# Reading a nanobody interface on RaiA

The target is the ribosome-associated translation inhibitor RaiA from a Marinimicrobia bacterium, possibly just one domain of the protein. The site spans parts of two helices and the neighbouring loops and strands, mixing acidic, basic and aromatic side chains.

Target sequence: MNINFTARHFRAPDDLRDYAKDAVVRFEKHFDRIDQCEIVMLHENSVFMTEINLHIPQHDLYAKSSSPNGFKSIQGCIDKISSQIVKIVDQWKKHR

Starting nanobody: EVQLVESGGGLVQAGGSLRLSCVASGITLSPDFLAWYRQPPGNERDWVATIKGKYTLYADSVKGRFTVSRDNAKNTLYLQMNSLEPEDTATYYCWDDKAKIWGQGTLVTVSS

Computed backbone of the complex, before any changes:
């Protein structure tokens, strides 16, 4: 999986960048192939906003989450994408 | 009984240092996010610092002055506060994000 991290309008601390990259690696356990994962963060007015795009064959999954705590803005996106993954897996089981 | 207990607060002059402790009982401190928050008198509870494993993050107002850490053997979360300012006066709370529990708080008063 190719992971791209972009911080807009701020310099991301190493721990924030590293956490974001490590957090999205867990999506690999659900799919044989993930093409890429794009992580974009903004930090304005003491609030972090995270957007994650996960690109898998035939699906693009997207989430956005905000928090004064940068780790929680990332976790919010992880939780939302995980919910979408559950729905995809459930639909796949129903068509079998 | 599951609880978090903060200690180490008190009165300190500006420029001084304090170390806060948050001891968990009835549970092991989560390997997930642990955080410190503070509530200044008459204000809402503000985020201060977060730790998960090796990852730490700080609010801009305390960056470079405060250090969050944990000691798993003692089931304790710490906040080292250096170069304290009167604006740091607040009740400090610890938070376990997985357990969704707060401590009772420890008061820090920084005098000029």
């Amino acid at each position: 999986m190719n992971i791209n991290f972009t911080a807009r309008h701020f310099r991301a601390p190493d721990d924030l960048r590293d956490y974001a990259k490590d957090a999205v690696v867990r999506f690999e356990k659900h799919f044989d192939r993930i093409d890429q994962c794009e992580i974009v963060m903004l930090h304005e007015n003491s609030v972090f906003m995270t957007e994650i795009n996960l690109h898998i064959p035939q699906h693009d999954l997207y989430a956005k989450s905000s928090s004064p705590n940068g780790f929680k803005s990332i976790q919010g996106c992880i939780d939302k994408i995980s919910s979408q993954i559950v729905k995809i897996v459930d639909q796949w089981k129903k068509h079998r | 009984e599951v609880q978090l207990v903060e200690s180490g607060g008190g009165l300190v002059q500006a420029g001084g240092s304090l170390r806060l402790s948050c001891v968990a009982s009835g549970i092991t401190l989560s390997p997930d996010f642990l955080a410190w928050y503070r509530q200044p008198p008459g204000n809402e509870r503000d985020w201060v610092a977060t730790i998960k494993g090796k990852y730490t993050l700080y609010a801009d107002s305390v960056k470079g002055r405060f250090t969050v850490s944990r000691d798993n053997a003692k089931n304790t979360l710490y906040l080292q506060m250096n170069s304290l300012e009167p604006e740091d006066t607040a009740t400090y709370y610890c938070w376990d994000d997985k357990a969704k529990i707060w401590g009772q708080g420890t008061l820090v008063t920084v005098s000029s």

Numbering is sequential along each chain and follows no antibody scheme. All structures and changes in binding described here are computed, and none has been measured.

At the start, the nanobody's CDR1 lays F33 against target Y19, F71 and K72, while framework W47 rests on target P68 and N69. CDR2 supplies T50, Y55, T56 and L57, and D97 in CDR3 forms a salt bridge with target K72. Each design changes the best nanobody so far, called the parent, and is compared with it.

## Y55N

What happens when asparagine replaces the tyrosine at CDR2 position 55?

Prediction: Y55N is predicted to impair binding. The parent's tyrosine lies against target D15, D18, Y19 and F71 and hydrogen-bonds to D22. The variant has no reliable placement, so its contacts are unknown. Asparagine can hydrogen-bond too, but probably lacks the reach and surface of the ring.

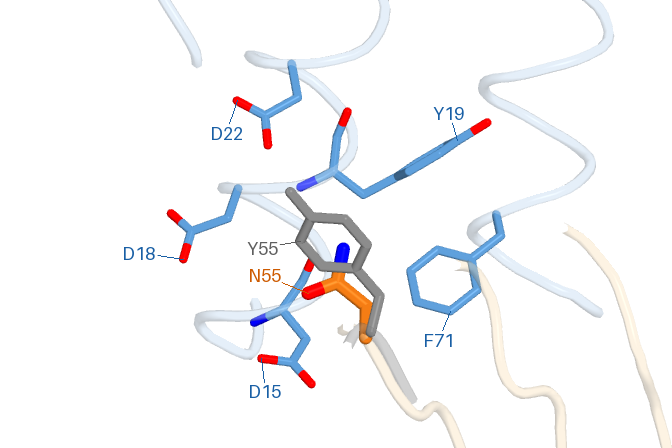
Y55N overlaid on the parent's pose, with the old side chain gray, the new one orange and target residues D15, D18, Y19, D22 and F71 blue. These views use one predicted model apiece and draw its polar contacts as dashes; the text counts only contacts that most of the models share.

## L57I

How does the design fare with isoleucine in place of CDR2's L57?

Prediction: It underperforms in silico. Leucine nestles against target L16, G70 and F71, whereas the variant finds no convincing pose. Isoleucine is the same size but branches closer to the backbone, suggesting that shape matters on this nonpolar patch.

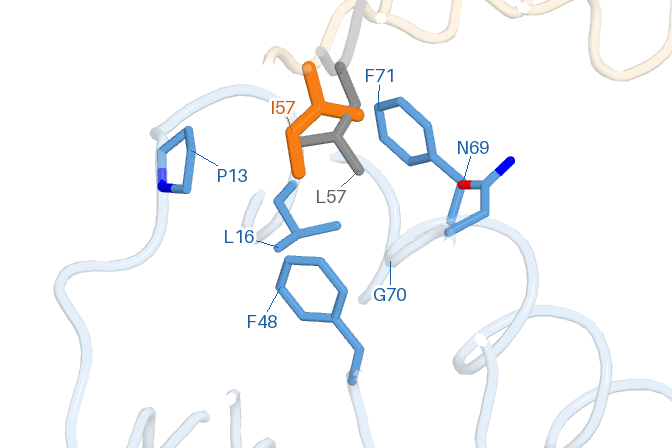
L57I beside target L16, G70 and F71.

## Y55H

What does histidine do at position 55?

Prediction: The predicted effect is negative, and the complex becomes uncertain. Histidine keeps an aromatic ring, but a smaller one, which may be unable to cover target Y19 and F71 while also reaching D22.

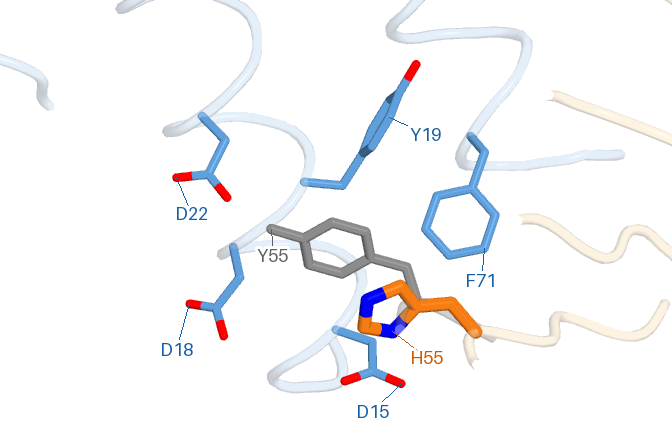
Y55H with target D15, D18, Y19, D22 and F71.

## P31T

What follows from exchanging a CDR1 proline for threonine?

Prediction: Predicted binding is about the same. Neither residue makes a lasting contact with the target, and any extra loop flexibility appears to matter little. The parent stays as it is.

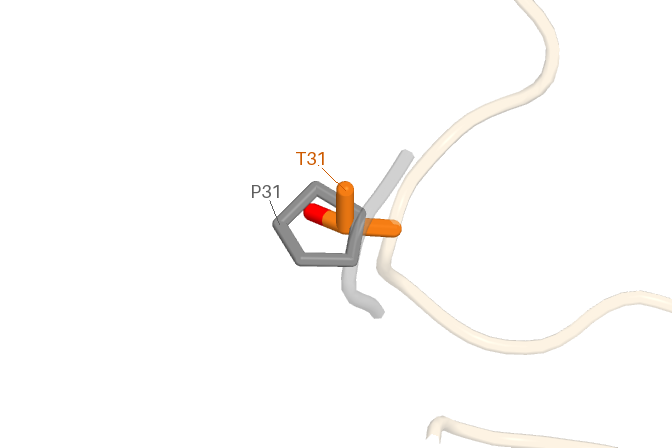
P31T, with no target residue near enough to be drawn.

## Y55R

How does arginine compare with tyrosine at position 55?

Prediction: Y55R is predicted to diminish binding. A positive charge might seem suited to target D15, D18 and D22, yet no dependable pose emerges. Together with asparagine and histidine, this suggests that the site favors tyrosine's broad ring and terminal hydroxyl over polarity or charge alone.

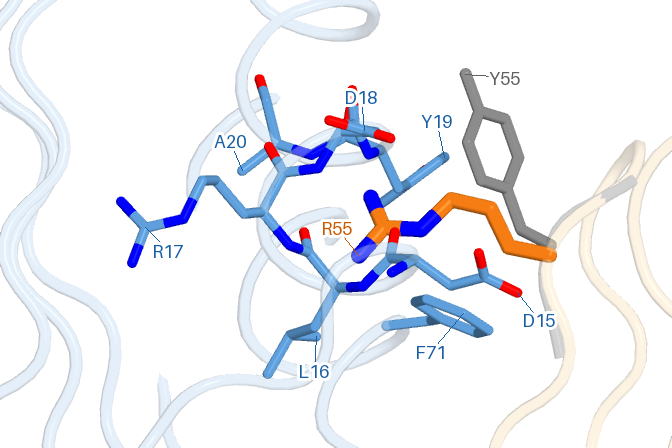
Y55R overlaid on the parent's pose near target D15, D18, Y19 and F71.

## F33V + D97V

What if valine occupies both position 33 in CDR1 and position 97 in CDR3?

Prediction: The pair underperforms in silico, with no settled binding arrangement. It removes both the ring lying against target Y19, F71 and K72 and the salt bridge to K72. That lysine may be left without a suitable partner, though the two changes cannot be judged separately.

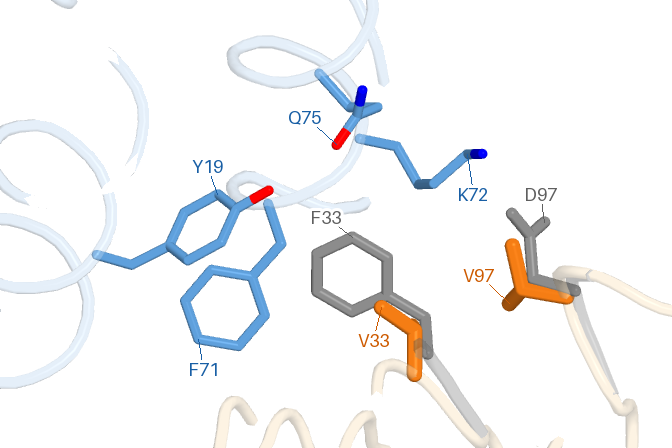
F33V + D97V overlaid on the parent's pose beside target Y19, F71 and K72.

## L57M

What is the effect of methionine at position 57?

Prediction: This change is predicted to impair binding, and the nanobody cannot be placed with confidence. Methionine is nonpolar but unbranched and more flexible. As with isoleucine, the likely lesson is that target L16, G70 and F71 suit leucine's particular outline.

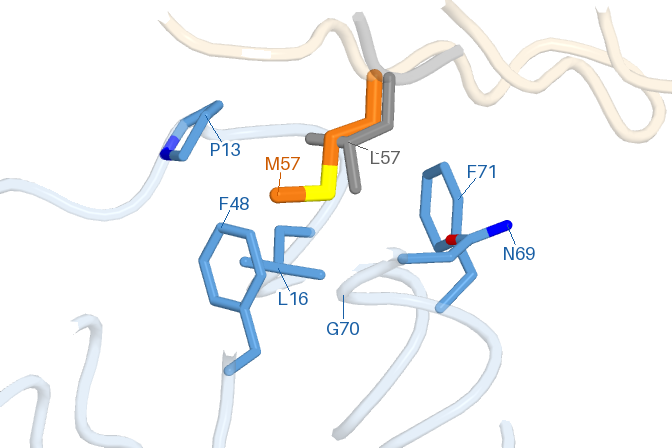
L57M beside target L16, G70 and F71.

## Y55S + T56P

How do serine and proline fare at these adjacent CDR2 positions?

Prediction: Their predicted effect is negative, leaving the pose unresolved. Serine gives up the tyrosine's packing. Proline has neither a hydroxyl nor a backbone NH, whereas T56 hydrogen-bonds to target D15 through both side chain and backbone. Either loss could account for the result.

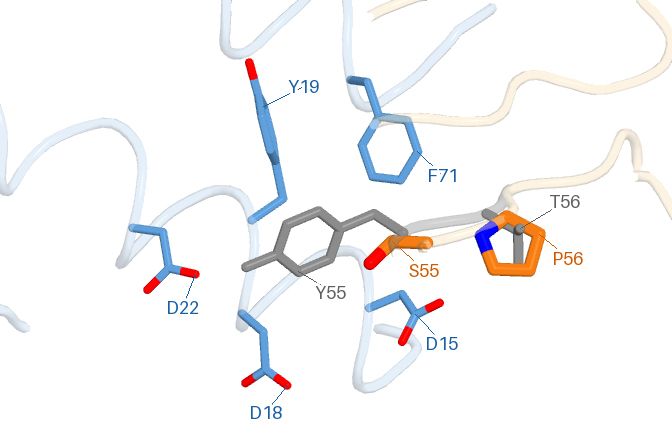
Y55S + T56P overlaid on the parent's pose with target D15, Y19, D22 and F71.

## T56N + L57H

What comes of putting asparagine at 56 and histidine at 57?

Prediction: Together they are predicted to diminish binding, and no trustworthy complex is obtained. Asparagine alters the geometry offered to target D15, while histidine brings a polar ring to the leucine's place by target L16 and F71. Both could contribute.

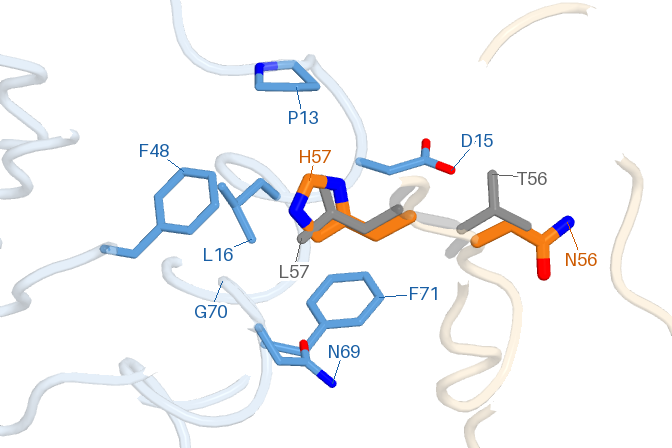
T56N + L57H near target D15, L16, G70 and F71.

## F33Y + K52R

What happens with tyrosine at 33 and arginine at CDR2 position 52?

Prediction: This design underperforms in silico and lacks a reliable pose. Tyrosine adds a hydroxyl to the ring packed against target Y19, F71 and K72. Arginine keeps a positive charge where K52 already sits close to target R26. Crowding or repulsion is plausible, but neither is established.

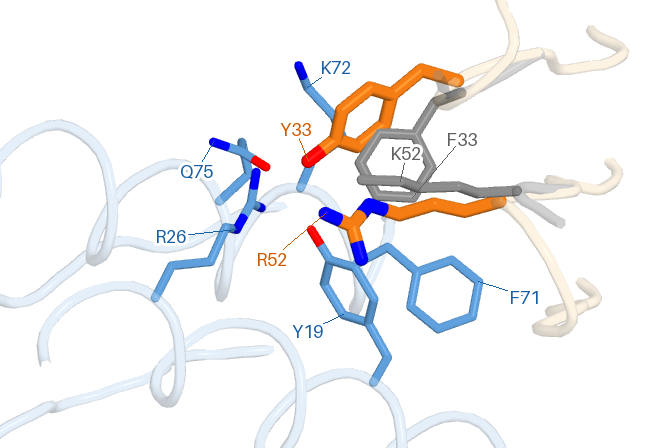
F33Y + K52R overlaid on the parent's pose with target Y19, R26, F71 and K72.

## T50V + L57E

How does CDR2 respond to valine at 50 and glutamate at 57?

Prediction: The combination is predicted to impair binding, and its placement is uncertain. T50 touches target F71 and hydrogen-bonds to N69, a bond that valine's side chain cannot make. Glutamate brings a charge to the nonpolar patch at target L16 and F71. Either could be costly.

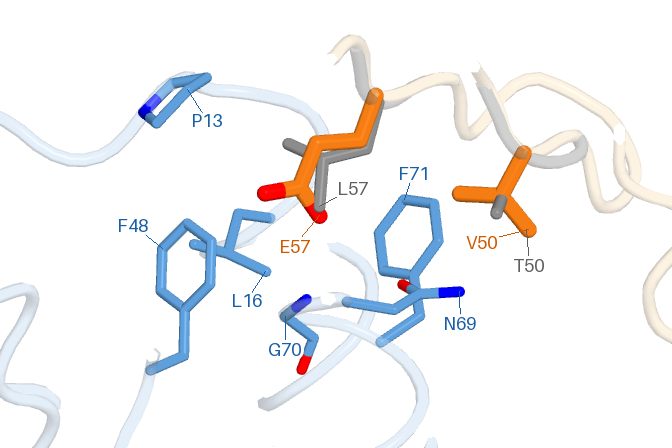
T50V + L57E beside target L16, N69, G70 and F71.

## F33E

What does glutamate do in place of the phenylalanine in CDR1?

Prediction: F33E is predicted to improve binding. The ring's packing against target Y19, F71 and K72 gives way to a hydrogen bond with N69 and a salt bridge with K72. Nearby, binder K52 gains contact with target F71, and binder D97 stops packing against K72. A carboxylate seems to complement this polar, positive edge better than a ring does. This design becomes the parent.

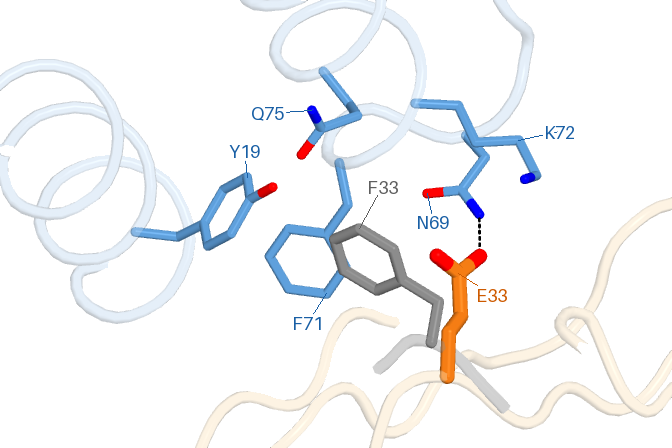
F33E with target Y19, N69, F71 and K72.

## K52V + K54Y

What if two CDR2 lysines become valine and tyrosine?

Prediction: The predicted effect is strongly negative, with no convincing pose. In the parent, K52 lies against target Y19 and F71, while K54 only grazes target D15 and D22. The pair alters that packing and removes positive charge near an acidic helix, but the share of each change is unknown.

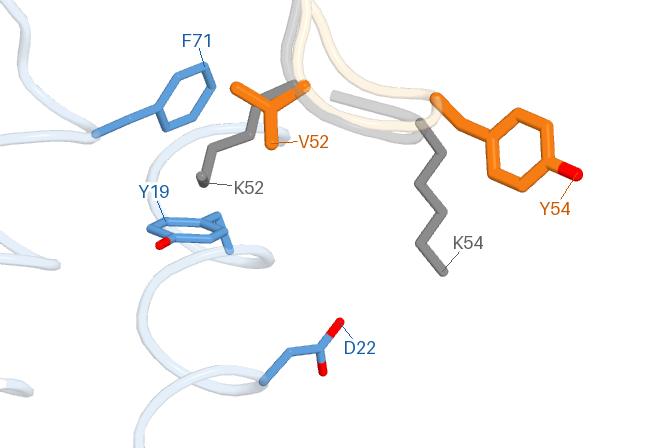
K52V + K54Y overlaid on the parent's pose near target Y19, D22 and F71.

## K52L

How does leucine alone fare at position 52?

Prediction: K52L is predicted to diminish binding sharply, and the complex is no longer well defined. Leucine might look a natural partner for target Y19 and F71. Perhaps its branched bulk fits poorly where lysine's slender chain lies, or the position needs a polar group.

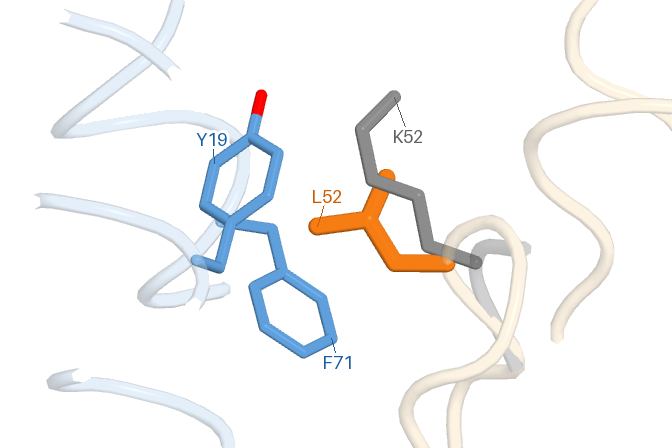
K52L overlaid on the parent's pose beside target Y19 and F71.

## T50S + T56I

What results when these CDR2 threonines become serine and isoleucine?

Prediction: This design outperforms the parent in silico by a wide margin. S50 keeps the hydrogen bond to target N69 and the contact with F71. I56 keeps the backbone hydrogen bond to target D15, the only steady contact T56 makes in this parent. Binder L57 loses a contact with target F48. These contacts do not explain the gain, and neither change can be credited alone. Both are carried forward.

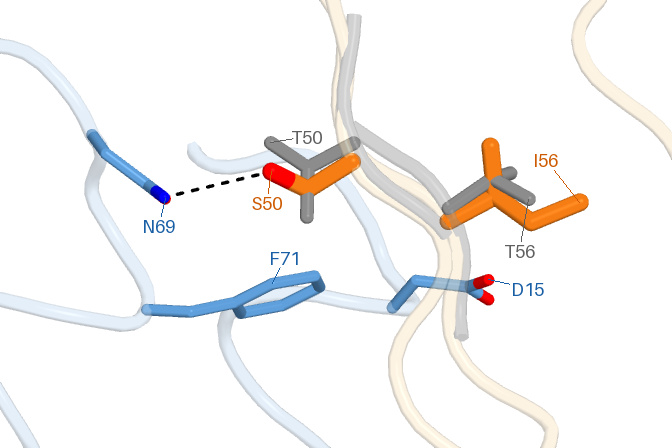
T50S + T56I with target D15, N69 and F71.

## I56A

What happens when position 56 is trimmed to alanine?

Prediction: I56A is predicted to impair binding severely. The backbone hydrogen bond to target D15 survives, although binder L57 loses touch with target P13. The contacts say little about so large a drop. A side chain branched at the beta carbon, as in isoleucine or threonine, may help hold CDR2 in shape.

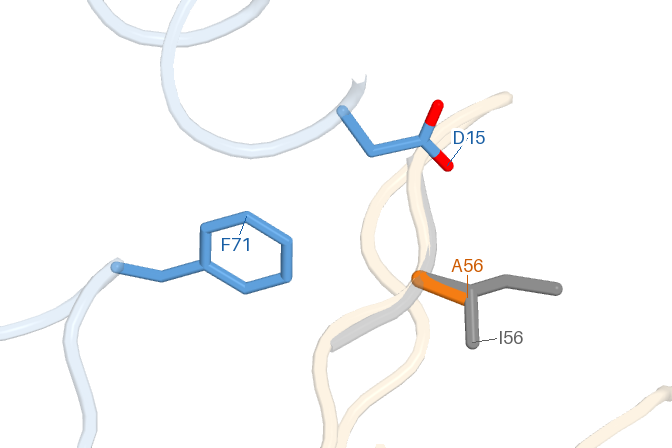
I56A beside target D15 and F71.

## K52L

What does leucine at 52 do in a parent that carries S50 and I56?

Prediction: It underperforms badly in silico. The parent's lysine still rests on target Y19 and F71, and the variant again has no dependable pose. Seeing this in two backgrounds suggests that leucine itself suits the position poorly.

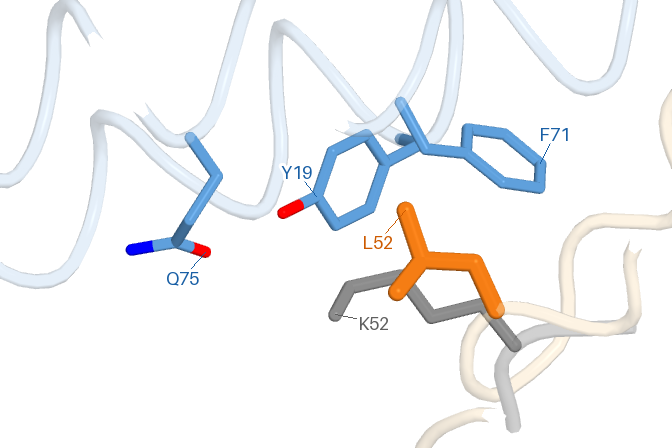
K52L overlaid on the parent's pose with target Y19, F71 and Q75.

## I56V

How does valine compare with isoleucine at position 56?

Prediction: The predicted effect is roughly neutral. The backbone hydrogen bond to target D15 remains. Valine is shorter but keeps the beta branch that alanine lacks, supporting the idea that branching matters more than length here. The parent retains I56.

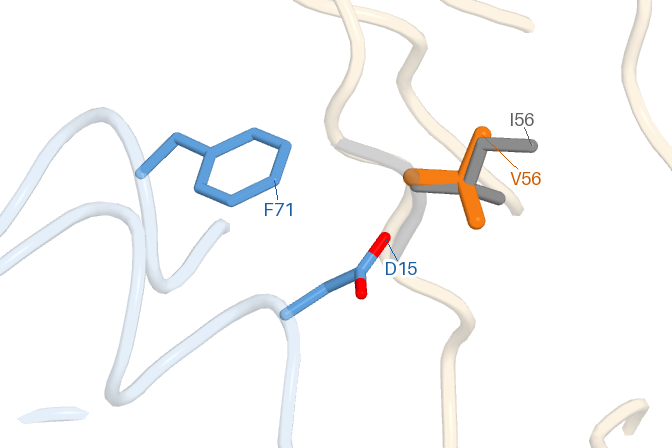
I56V beside target D15 and F71.

## K52S + I56T

What follows from serine at 52 together with threonine at 56?

Prediction: The pair is predicted to boost binding. S52 still touches target Y19 and F71, with less bulk and no charge. T56 keeps the beta branch and the backbone bond to target D15, and adds a side-chain hydrogen bond to that aspartate.

Binder L57 loses contact with target P13, as it does with I56A, so that loss alone is unlikely to explain alanine's result. The added bond or the smaller residue at 52 could be helping, but their effects are not separated. Both changes are kept.

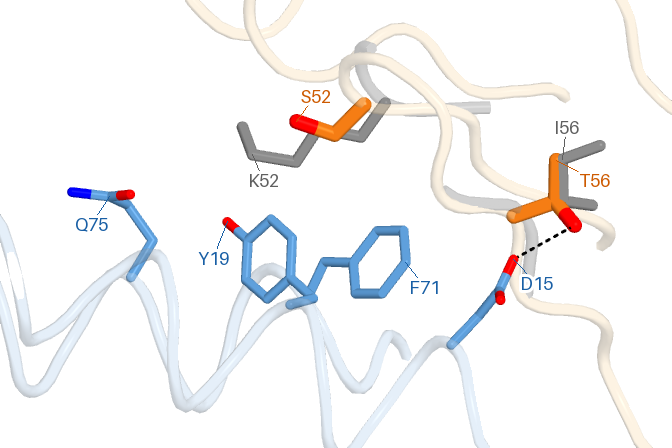
K52S + I56T with target D15, Y19 and F71.

## The resulting nanobody

The best design overall carries F33E + T50S + K52S, with position 56 back at its original threonine. It far outperforms the starting nanobody in silico, and its interface is modelled with confidence.

Final sequence: EVQLVESGGGLVQAGGSLRLSCVASGITLSPDELAWYRQPPGNERDWVASISGKYTLYADSVKGRFTVSRDNAKNTLYLQMNSLEPEDTATYYCWDDKAKIWGQGTLVTVSS

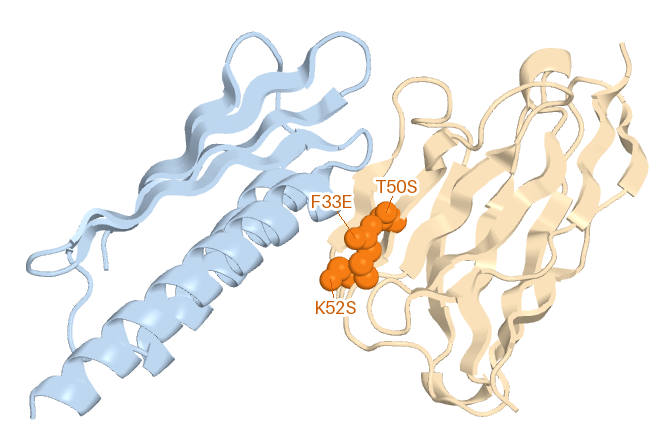
The final complex, with the target pale blue, the nanobody pale orange and the side chains that differ from the start as orange spheres.

## What this target wants from a binder

The predictions favor an interface centred on target F71, which binder E33, S50, S52, Y55 and L57 all touch. Tyrosine is preferred at 55, where it lies along the helix from target D15 to D22 and hydrogen-bonds to D22. Leucine is preferred at 57, against target L16, G70 and F71. Framework W47 rests on target P68 and N69, though no design tests its importance.

Around these, the predictions favor polar side chains. Glutamate at 33 and serine at 50 both hydrogen-bond to target N69. The glutamate's salt bridge to K72, seen when it is introduced, is not among the final design's steady contacts. Position 56 appears to need a beta-branched residue, with its backbone bonded to target D15, and threonine adds a hydroxyl for the same partner. Serine suits position 52, although it and S50 are each tested only alongside a change at 56.

The predictions argue against asparagine, histidine or arginine at 55, isoleucine or methionine at 57, alanine at 56 and leucine at 52. Near target F71, they favor side chains of the appropriate shape, and being nonpolar is not enough.